Researcher: The target is the addiction module toxin RelE from Silvanigrellales, and the binder is an antibody Fv, numbered sequentially along each chain.
Target sequence: MDRTFIVLDGFWEDWQRLKLGDSEINSLEIELMKNPTMGDIIQGSKGVRKTRWAVGNKGKSGGVRVFYLDITASKEIYLIAVISKNEKANLSKSEINILAKLVNQLKKED
Starting binder: VH: EVQLQQSGPELVKPGASVKMSCKASGYIFILFLSHWVKQKPGQGLEWIGYIEAFFDRAKYNEKFKGKATLTSDKSSSTAYMELSSLASEDSAVYYCARSSLFTGIKYWGQGTLVTVSA VL: NIMMTQSPSSLAVSAGEKVTMSCKSSQSLYHSYFKRNYLAWYQQKPGQSPKLLIYWASNRDSGVPDRFTGSGSGTDFTLTISSVQAEDLAVYYCHQRYHGTTFGGGTKLEIK

Predicted starting complex, target first:
């Protein structure tokens, strides 16, 4: 599946903080192109998905949680945020509401 | 249009704390990092850190850990920096700035002057 | 952490002359995935906030005159002003965003 990836500033800064680099972002993009719906939709977010994603064969590869939005009509995937599985278990209600507002703005642009 | 409006100048005594603000408009605040930069009179730019508003996560230049505290308020699209235990070397202009996606830092506030005087 | 060294610390030239200033990083700023050098140049005129001139080492920001040229790759970068004008009186800073954020010490340009 063809997709254009739009990597947000915060995503990339956290990617580097989690000691992930070029090969890891390439692998993530390949997997999302194969299956844009691999992550579960976060209820109330208007379509933001969360997926656990295993970091290669690094010893501490307990994985990360990737937050992304697939806009199928425009063939765009926004890489919004990434955290380690130990940092934050769930988004707060206010965070989910902010994601819903973002999704509405992005979909209006289609 | 993107705008960053900083709070006014501060005159403070040694040992005090100060908290300054940076109100953002013209963009979705939580999608971008808010950076803070120090500039002493006649000197260069020194990066303090950034605040990522979506997760309330700050990253600091090691030199400023314990000196600066970065926070934000999503509802008002405002970034804050608090400087503690002020001393004469803290007298400077402090800029807030928004990064652009993988480019330089294009959008800067007007600066907040902090003067530490006995 | 990436150190940024600018040279010279200051210089003075006559209007119309060509100016070249240098920025050197302690490690490569070339990002192999994005195929960009994460190096920017800023102009700061007296009493003003910094203004972005160049990003990705050689891309002029919108509205920046074409007399400003960024060049270089990896660890060695150059800002050139082909014909200096009076309004170019400023301090020029380089800045990396490859890993963390670091500014160079600045190059002060004066017009005789």
């Amino acid at each position: 599946m063809d997709r254009t990836f739009i990597v947000l500033d915060g995503f990339w800064e956290d990617w580097q903080r989690l000691k992930l680099g070029d090969s890891e972002i390439n692998s993530l993009e390949i997997e999302l192109m194969k299956n844009p719906t691999m992550g579960d939709i976060i209820q109330g977010s208007k379509g933001v998905r969360k997926t656990r994603w295993a970091v290669g064969n690094k010893g501490k590869s307990g994985g990360v949680r990737v937050f992304y939005l697939d806009i199928t009509a425009s063939k765009e995937i926004y890489l919004i945020a990434v955290i380690s599985k130990n940092e934050k278990a769930n988004l707060s209600k206010s965070e989910i509401n902010i994601l819903a507002k973002l999704v509405n703005q992005l979909k209006k642009e289609d | 249009e993107v705008q960053l409006q900083q709070s006014g100048p501060e005159l403070v005594k040694p040992g005090a704390s100060v908290k300054m603000s940076c109100k953002a408009s013209g963009y979705i605040f939580i999608l971008f990092l808010s950076h803070w930069v120090k500039q002493k009179p006649g000197q260069g730019l020194e990066w303090i850190g950034y605040i990522e508003a979506f997760f309330d996560r700050a990253k600091y230049n090691e030199k400023f850990k314990g000196k600066a505290t970065l926070t934000s308020d999503k509802s008002s699209s405002t970034a804050y920096m608090e400087l503690s235990s002020l001393a004469s070397e803290d007298s400077a202009v402090y800029y807030c700035a928004r990064s652009s996606l993988f480019t330089g830092i294009k959008y800067w506030g007007q600066g907040t002057l902090v003067t530490v005087s006995a | 952490n990436i150190m940024m060294t600018q040279s010279p610390s200051s210089l003075a030239v006559s209007a119309g002359e060509k100016v070249t200033m240098s920025c050197k990083s302690s490690q490569s700023l070339y990002h192999s995935y994005f195929k960009r050098n994460y190096l920017a140049w800023y102009q700061q005129k007296p009493g003003q906030s910094p203004k972005l001139l160049i990003y990705w080492a050689s891309n002029r920001d919108s509205g920046v005159p074409d007399r400003f040229t960024g060049s270089g790759s990896g660890t060695d970068f150059t800002l050139t002003i082909s014909s200096v004008q009076a309004e170019d009186l400023a301090v020029y800073y380089c800045h990396q965003r490859y890993h963390g954020t670091t500014f160079g010490g600045g190059t002060k340009l004066e017009i005789k």
How far can the outcomes be trusted?

Modeller: They are predictions throughout. Both the structures and the verdicts on each mutant come from computation, and no binding has been measured.

Researcher: Start in CDR-H2. Is heavy-chain Glu52→Trp predicted to weaken or strengthen the association with the target?

Modeller: Strengthen it, by prediction, so it becomes the running best. Glu52 sits close to the target's Asp14, negative beside negative. Trp52 instead lies against target residues Gly10, Asp14 and Ala81. Losing the repulsion and gaining a broad aromatic surface probably both help.

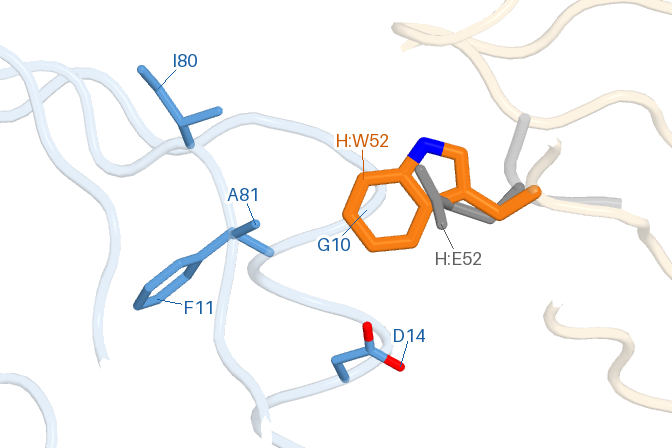
Heavy-chain Glu52→Trp, with the old side chain gray, the new one orange and target residues blue, including Asp14 and Ala81. Dashes in these pictures mark polar contacts in a single prediction; the description keeps to bonds found in a majority of the models.

Researcher: Would heavy-chain Trp52→Gln be a favourable change for predicted binding?

Modeller: No, it is predicted to be unfavourable, and Trp52 stays. Gln52 hydrogen-bonds to the target's Asp14 but gives up the contacts with Gly10 and Ala81. Glutamine is uncharged too, so removing the repulsion is probably not the whole benefit of tryptophan; its apolar surface seems to count.

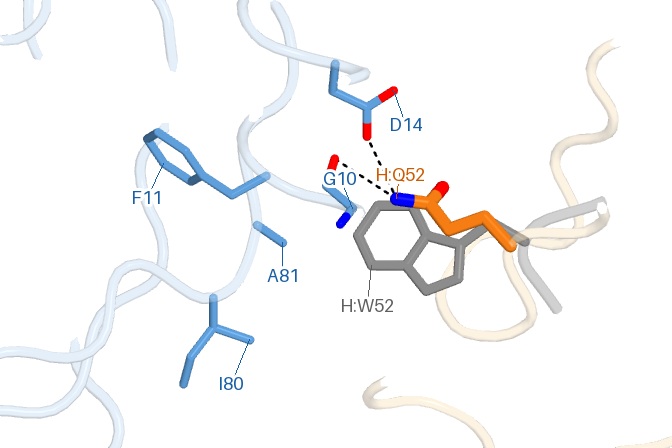
Heavy-chain Trp52→Gln beside target residues Gly10, Asp14 and Ala81.

Researcher: Now heavy-chain Phe55→Leu/Thr103→His, in CDR-H2 and CDR-H3. Beneficial, detrimental or neutral?

Modeller: Beneficial, by prediction, and both replacements are carried forward. The contacts don't explain it. Phe55 rests on the target's Ala81, Ile83 and Lys88, while Leu55 only grazes Asp14, Ile83, Lys88 and Glu95. Neither Thr103 nor His103 holds a steady target contact here. The gain belongs to the pair.

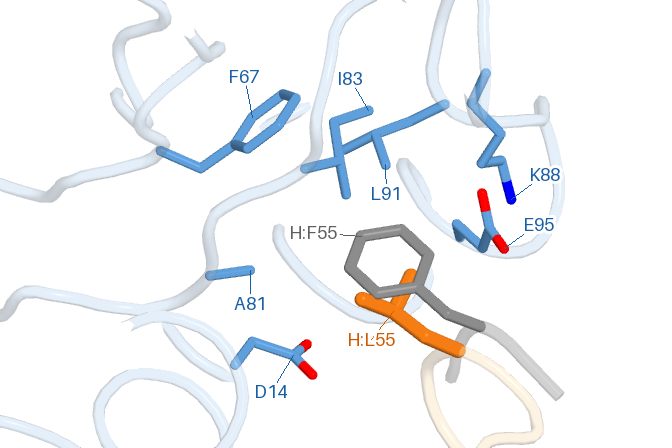
Heavy-chain Phe55→Leu near target residues Ile83, Lys88 and Glu95.

Researcher: Does heavy-chain Arg57→Lys with light-chain Ser32→Leu give better predicted affinity than the running best?

Modeller: No, much poorer predicted affinity, so neither is kept. In CDR-H2, Lys57 retains the salt bridges to the target's Asp14 and Glu87 but loses Arg57's packing against Arg17. In CDR-L1, Ser32 hydrogen-bonds to the target's Asp22; Leu32, with no polar side-chain group, merely brushes it. Either loss could contribute.

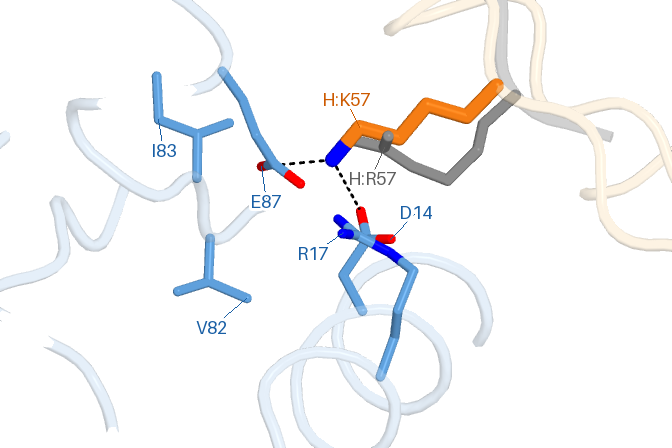
Heavy-chain Arg57→Lys near target residues Asp14, Arg17 and Glu87.

Researcher: Does heavy-chain Phe54→His with light-chain His31→Asp hurt or help predicted binding?

Modeller: It hurts, by a large predicted margin, and the running best stands. Phe54 in CDR-H2 lies on the target's Ala81, Glu95 and Leu99, and light-chain His31 in CDR-L1 lies on Trp12. The model cannot place this mutant reliably, so its new contacts can't be read. Histidine is more polar than phenylalanine, which may suit that largely apolar patch less well.

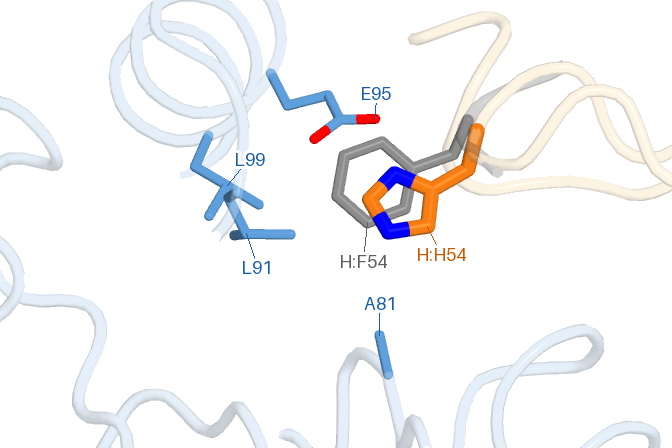
Heavy-chain Phe54→His, laid onto the earlier design's pose, near target residues Ala81, Leu91, Glu95 and Leu99.

Researcher: What is the predicted consequence of heavy-chain Phe54→Val/Leu101→Tyr/Phe102→Tyr?

Modeller: Decline, and a steep one in the predictions; all three are dropped. Val54 only skims the target's Glu95, having lost Ala81 and Leu99, probably because it is smaller. In CDR-H3, Tyr101 moves from Asp9 to Val7, with its backbone hydrogen-bonding to Asp9. Tyr102 just touches Ile6, where Phe102 packed against Ile6 and Val7. The three effects can't be separated.

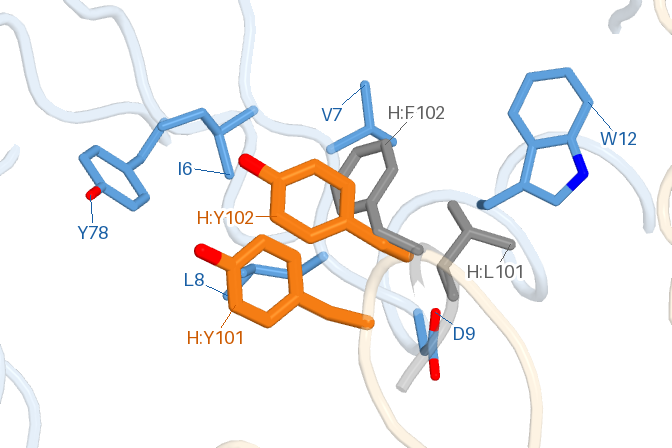
Heavy-chain Leu101→Tyr and Phe102→Tyr near target residues Ile6, Val7 and Asp9.

Researcher: Is the association predicted to weaken or strengthen with heavy-chain Arg57→Ser/Phe102→Pro and light-chain Tyr98→Leu?

Modeller: It weakens greatly, by prediction, so the running best is unchanged. Ser57 has no charge and makes no steady contact, losing Arg57's salt bridges to the target's Asp14 and Glu87. Pro102 also loses touch with Ile6 and Val7. In CDR-L3, Leu98 grazes Gln16 much as Tyr98 did. The heavy-chain losses look the likelier cause, though they come together.

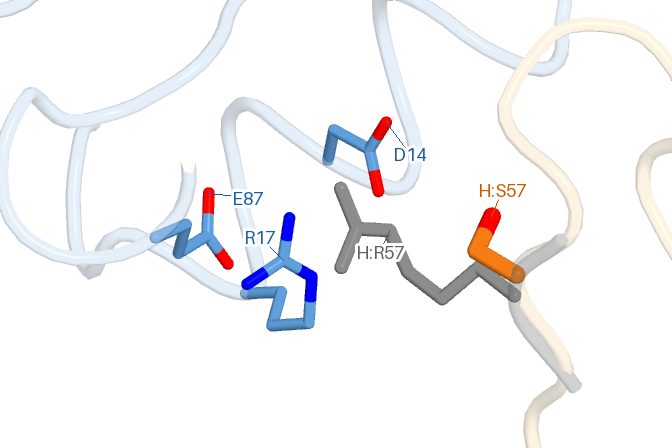
Heavy-chain Arg57→Ser near target residues Asp14, Arg17 and Glu87.

Researcher: Three in CDR-L1: light-chain His31→Lys/Tyr33→Phe/Phe34→Ile. Is that favourable for predicted binding?

Modeller: Neutral, neither favourable nor harmful in the predictions, and not adopted. Lys31 keeps the target's Trp12 and adds Ile25. Phe33 loses Tyr33's hydrogen bond to Glu29 but reaches Phe5, Ile30 and Met33. Ile34 trades Val7 and Trp12 for Phe5. The new apolar contacts may offset what is lost.

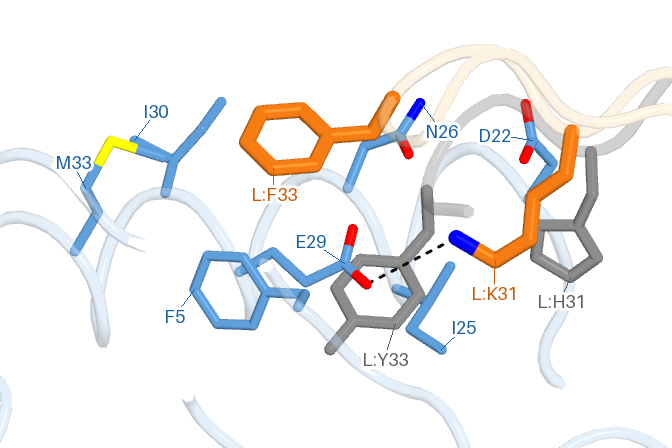
Light-chain Tyr33→Phe and His31→Lys, with the old binder laid onto the new pose, near target residues Phe5, Ile25 and Glu29.

Researcher: Choose a label for heavy-chain Tyr50→Lys/Ser99→Asn with light-chain Ser32→Arg: beneficial, detrimental or neutral?

Modeller: Detrimental, strongly so in the predictions, and none is kept. Yet the contacts look good: Lys50 in CDR-H2 adds a salt bridge to the target's Glu13, Asn99 in CDR-H3 keeps the hydrogen bond to Asp9, and light-chain Arg32 forms a salt bridge with Asp22. One visible cost is that heavy-chain Lys59 loses its own salt bridge to Glu13, perhaps because a second lysine now competes for it. That hardly accounts for so large a drop.

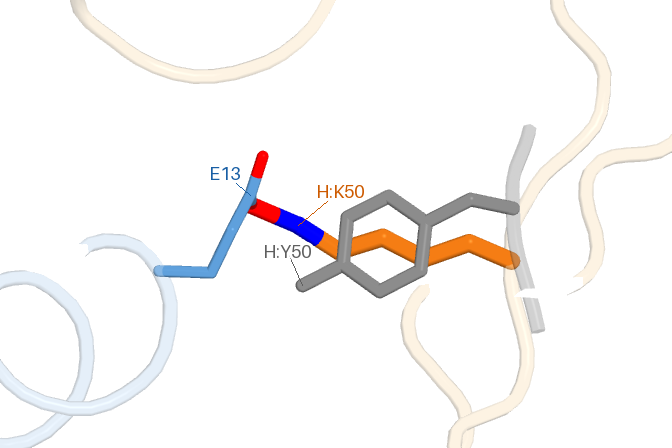
Heavy-chain Tyr50→Lys beside the target's Glu13.

Researcher: Does heavy-chain Ile28→Phe, in CDR-H1, give better predicted affinity than the running best?

Modeller: No, about equal predicted affinity, so Ile28 remains. Phe28 keeps the target's Leu102 and loses Gln105. Both side chains are apolar, which probably explains why little changes.

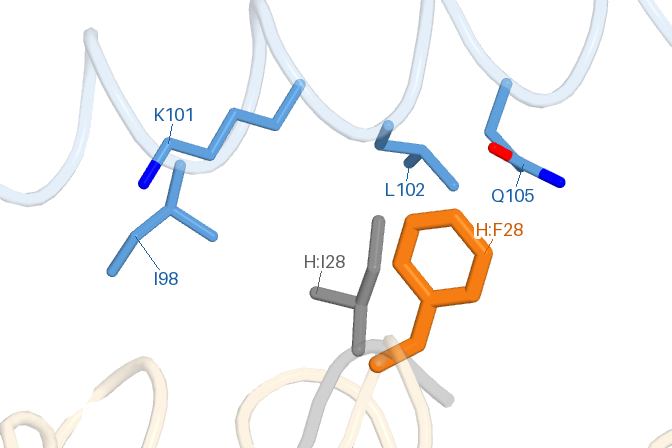
Heavy-chain Ile28→Phe near target residues Leu102 and Gln105.

Researcher: Does heavy-chain Ile30→Pro/Leu33→Asn/Ser99→Val hurt or help predicted binding?

Modeller: It helps, by prediction, and all three join the running best. In CDR-H1, Pro30 still rests on the target's Ile98 and Asn33 still sits against Asp9. Val99 exchanges Ser99's hydrogen bond to Asp9 for packing, while heavy-chain His35 gains a hydrogen bond to that same aspartate. That new polar link may contribute, but no single replacement can claim the gain.

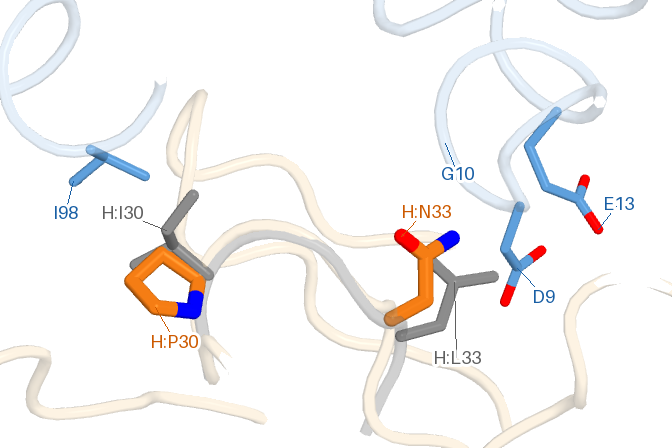
Heavy-chain Leu33→Asn and Ile30→Pro near target residues Asp9 and Ile98.

Researcher: A verdict on the predicted consequence of heavy-chain Asn33→Tyr/Leu101→Val?

Modeller: Decline, again a large one in the predictions, so Asn33 and Leu101 stay. Tyr33 leaves the target's Asp9 for Gly10 and Glu13, and Val101 gives up Ile6 to skim Leu8 and Asp9. Elsewhere, His35 loses its hydrogen bond to Asp9 and His103 loses one to the backbone of Val7. Tyrosine's bulk may disturb its neighbours, but the pair was tried together.

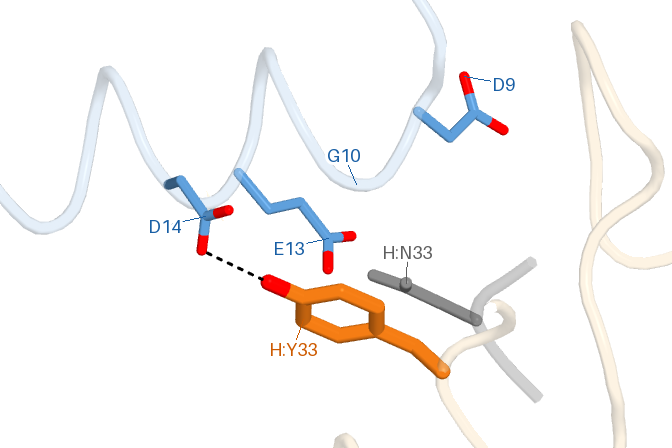
Heavy-chain Asn33→Tyr near target residues Asp9, Gly10 and Glu13.

Researcher: Is heavy-chain Pro30→Val/Leu31→Ile predicted to weaken or strengthen the association?

Modeller: It does neither in the predictions, and the running best carries on. Val30 keeps the target's Ile98; Ile31 keeps Leu102 but loses Ile98. These are exchanges among apolar side chains, so a small effect is unsurprising.

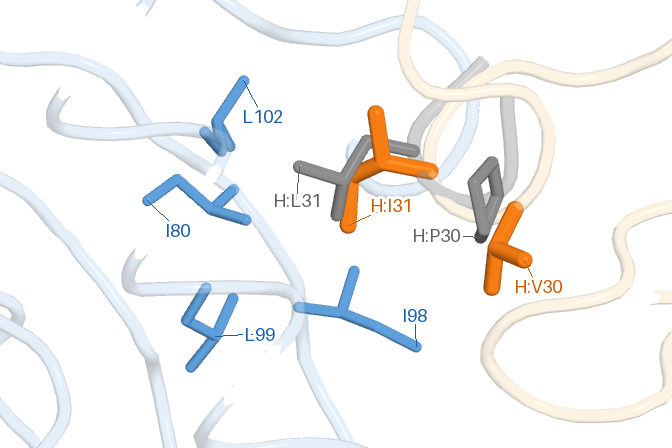
Heavy-chain Leu31→Ile and Pro30→Val near target residues Ile98 and Leu102.

Researcher: Is light-chain Tyr33→His favourable for predicted binding?

Modeller: Neutral in the predictions, so Tyr33 is retained. Tyr33 lies against the target's Asp22 and Asn26. His33 shifts to Asn26 and Glu29, hydrogen-bonding to both. The new polar contacts may simply balance the lost packing.

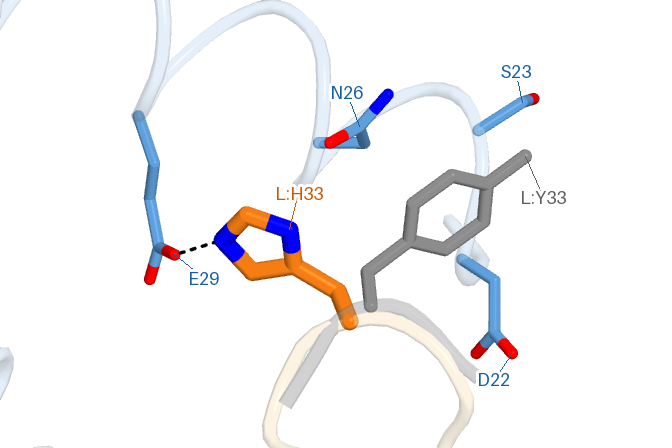
Light-chain Tyr33→His near target residues Asp22, Asn26 and Glu29.

Researcher: And heavy-chain Lys59→Tyr with light-chain Phe34→Tyr: beneficial, detrimental or neutral?

Modeller: Neutral, by prediction, and neither is taken up. Tyr59 in CDR-H2 swaps a salt bridge with the target's Glu13 for packing and a hydrogen bond to Arg17, while heavy-chain Arg57 loses its packing on Asp14 and Arg17. Light-chain Tyr34 leaves Val7 and Trp12 but gains a hydrogen bond to Glu29. Gains and losses seem to cancel.

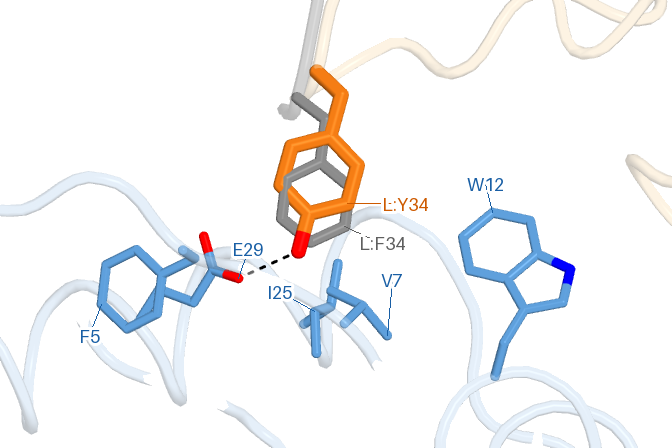
Light-chain Phe34→Tyr near target residues Val7, Trp12, Ile25 and Glu29.

Researcher: Does heavy-chain Phe32→Leu, in CDR-H1, give better predicted affinity than the running best?

Modeller: No, poorer predicted affinity, so Phe32 stays. Phe32 only grazes the target's Leu8, and Leu32 makes no steady contact. The larger changes are in CDR-H3: Leu101 loses Ile6, and His103 loses Trp12 and its hydrogen bond to the backbone of Val7. Phe32's bulk may help support that loop.

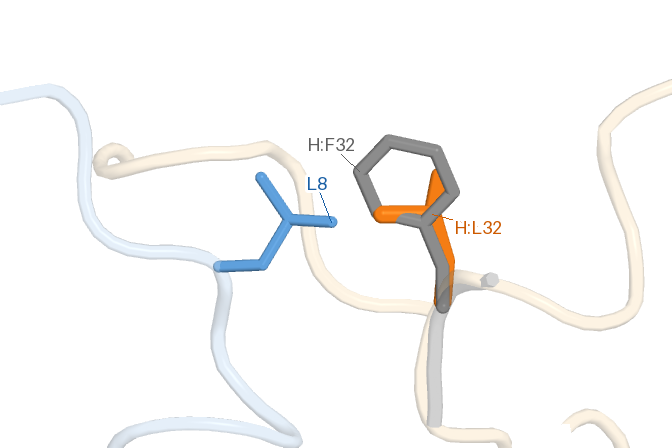
Heavy-chain Phe32→Leu near the target's Leu8.

Researcher: Does heavy-chain Phe29→Ala/Phe32→Leu/Phe102→Gln hurt or help predicted binding?

Modeller: Neither, by prediction, and the running best is untouched. Position 29 has no steady target contact before or after, and Leu32 again has none. Gln102 packs on the target's Ile6, where Phe102 had no steady contact, and heavy-chain Lys74 gains a salt bridge to Glu95. Such gains may offset the cost seen with Phe32→Leu alone.

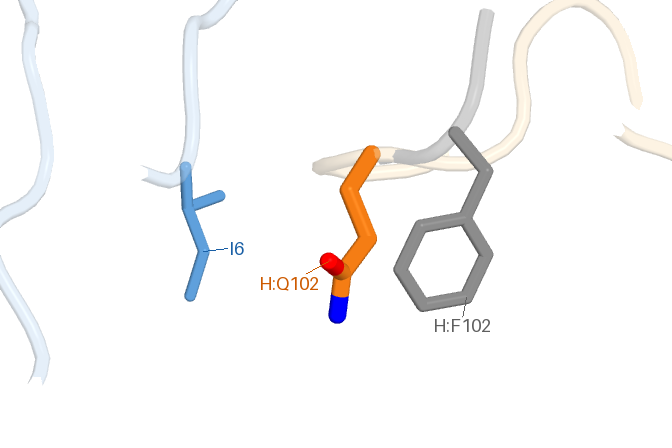
Heavy-chain Phe102→Gln near the target's Ile6.

Researcher: A verdict on the predicted consequence of light-chain Tyr30→Phe, in CDR-L1?

Modeller: None, in the predictions, so Tyr30 stays. Either side chain only brushes the target's Asp22, so removing the tyrosine's hydroxyl costs little.

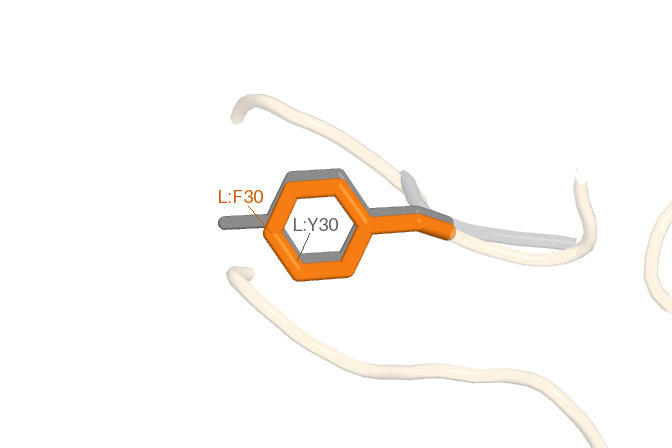
Light-chain Tyr30→Phe, with no target residue close enough to be drawn.

Researcher: Which design finishes as the overall best?

Modeller: The one carrying heavy-chain Ile30→Pro/Leu33→Asn/Glu52→Trp/Phe55→Leu/Ser99→Val/Thr103→His, with the light chain unchanged. It is predicted to be far better than the start.
Final binder: VH: EVQLQQSGPELVKPGASVKMSCKASGYIFPLFNSHWVKQKPGQGLEWIGYIWAFLDRAKYNEKFKGKATLTSDKSSSTAYMELSSLASEDSAVYYCARVSLFHGIKYWGQGTLVTVSA VL: NIMMTQSPSSLAVSAGEKVTMSCKSSQSLYHSYFKRNYLAWYQQKPGQSPKLLIYWASNRDSGVPDRFTGSGSGTDFTLTISSVQAEDLAVYYCHQRYHGTTFGGGTKLEIK

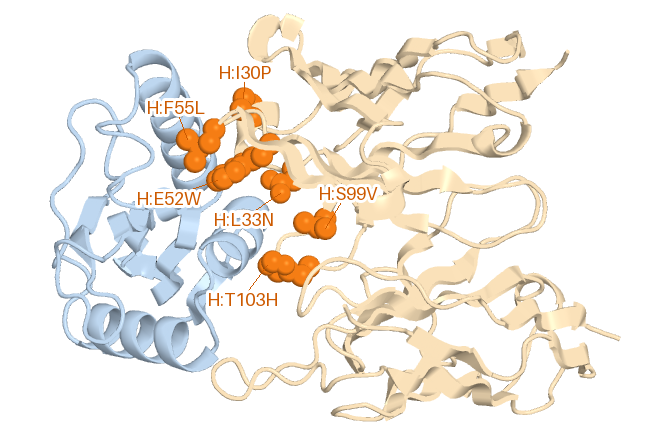
The whole final complex, with the target pale blue, the binder pale orange and the side chains that differ from the start as orange spheres.

Researcher: So what does this target want from a binder?

Modeller: The predictions favor a heavy chain that combines apolar surface with well-placed positive charge. The clearest lesson is position 52: a large aromatic against Gly10, Asp14 and Ala81 is preferred, and glutamate beside Asp14 is to be avoided. Glutamine is also inferior to tryptophan there.

Position 54 seems to want phenylalanine on the apolar patch around Leu91, Ile98 and Leu99; histidine and valine both appear only in much poorer mutants. Position 57 seems to want arginine, facing Asp14 and Glu87, since lysine and serine fare badly. Those mutants all carry other replacements, so some doubt remains.

Around Asp9, asparagine at heavy-chain 33 is favored over tyrosine, and leucine at 101 over tyrosine or valine, again from combined replacements. Phe32 is worth keeping: its loss alone is predicted to hurt, though other changes can apparently compensate.

Extra positive charge is no guarantee, as the mutant with Lys50 and light-chain Arg32 shows. Light-chain Ser32 is best left alone for now, since leucine and arginine there both come in poor combinations. There is more freedom at heavy-chain 28, 30 and 31 among apolar side chains, and at light-chain 30, 33 and 34, where the replacements tried leave the prediction about level.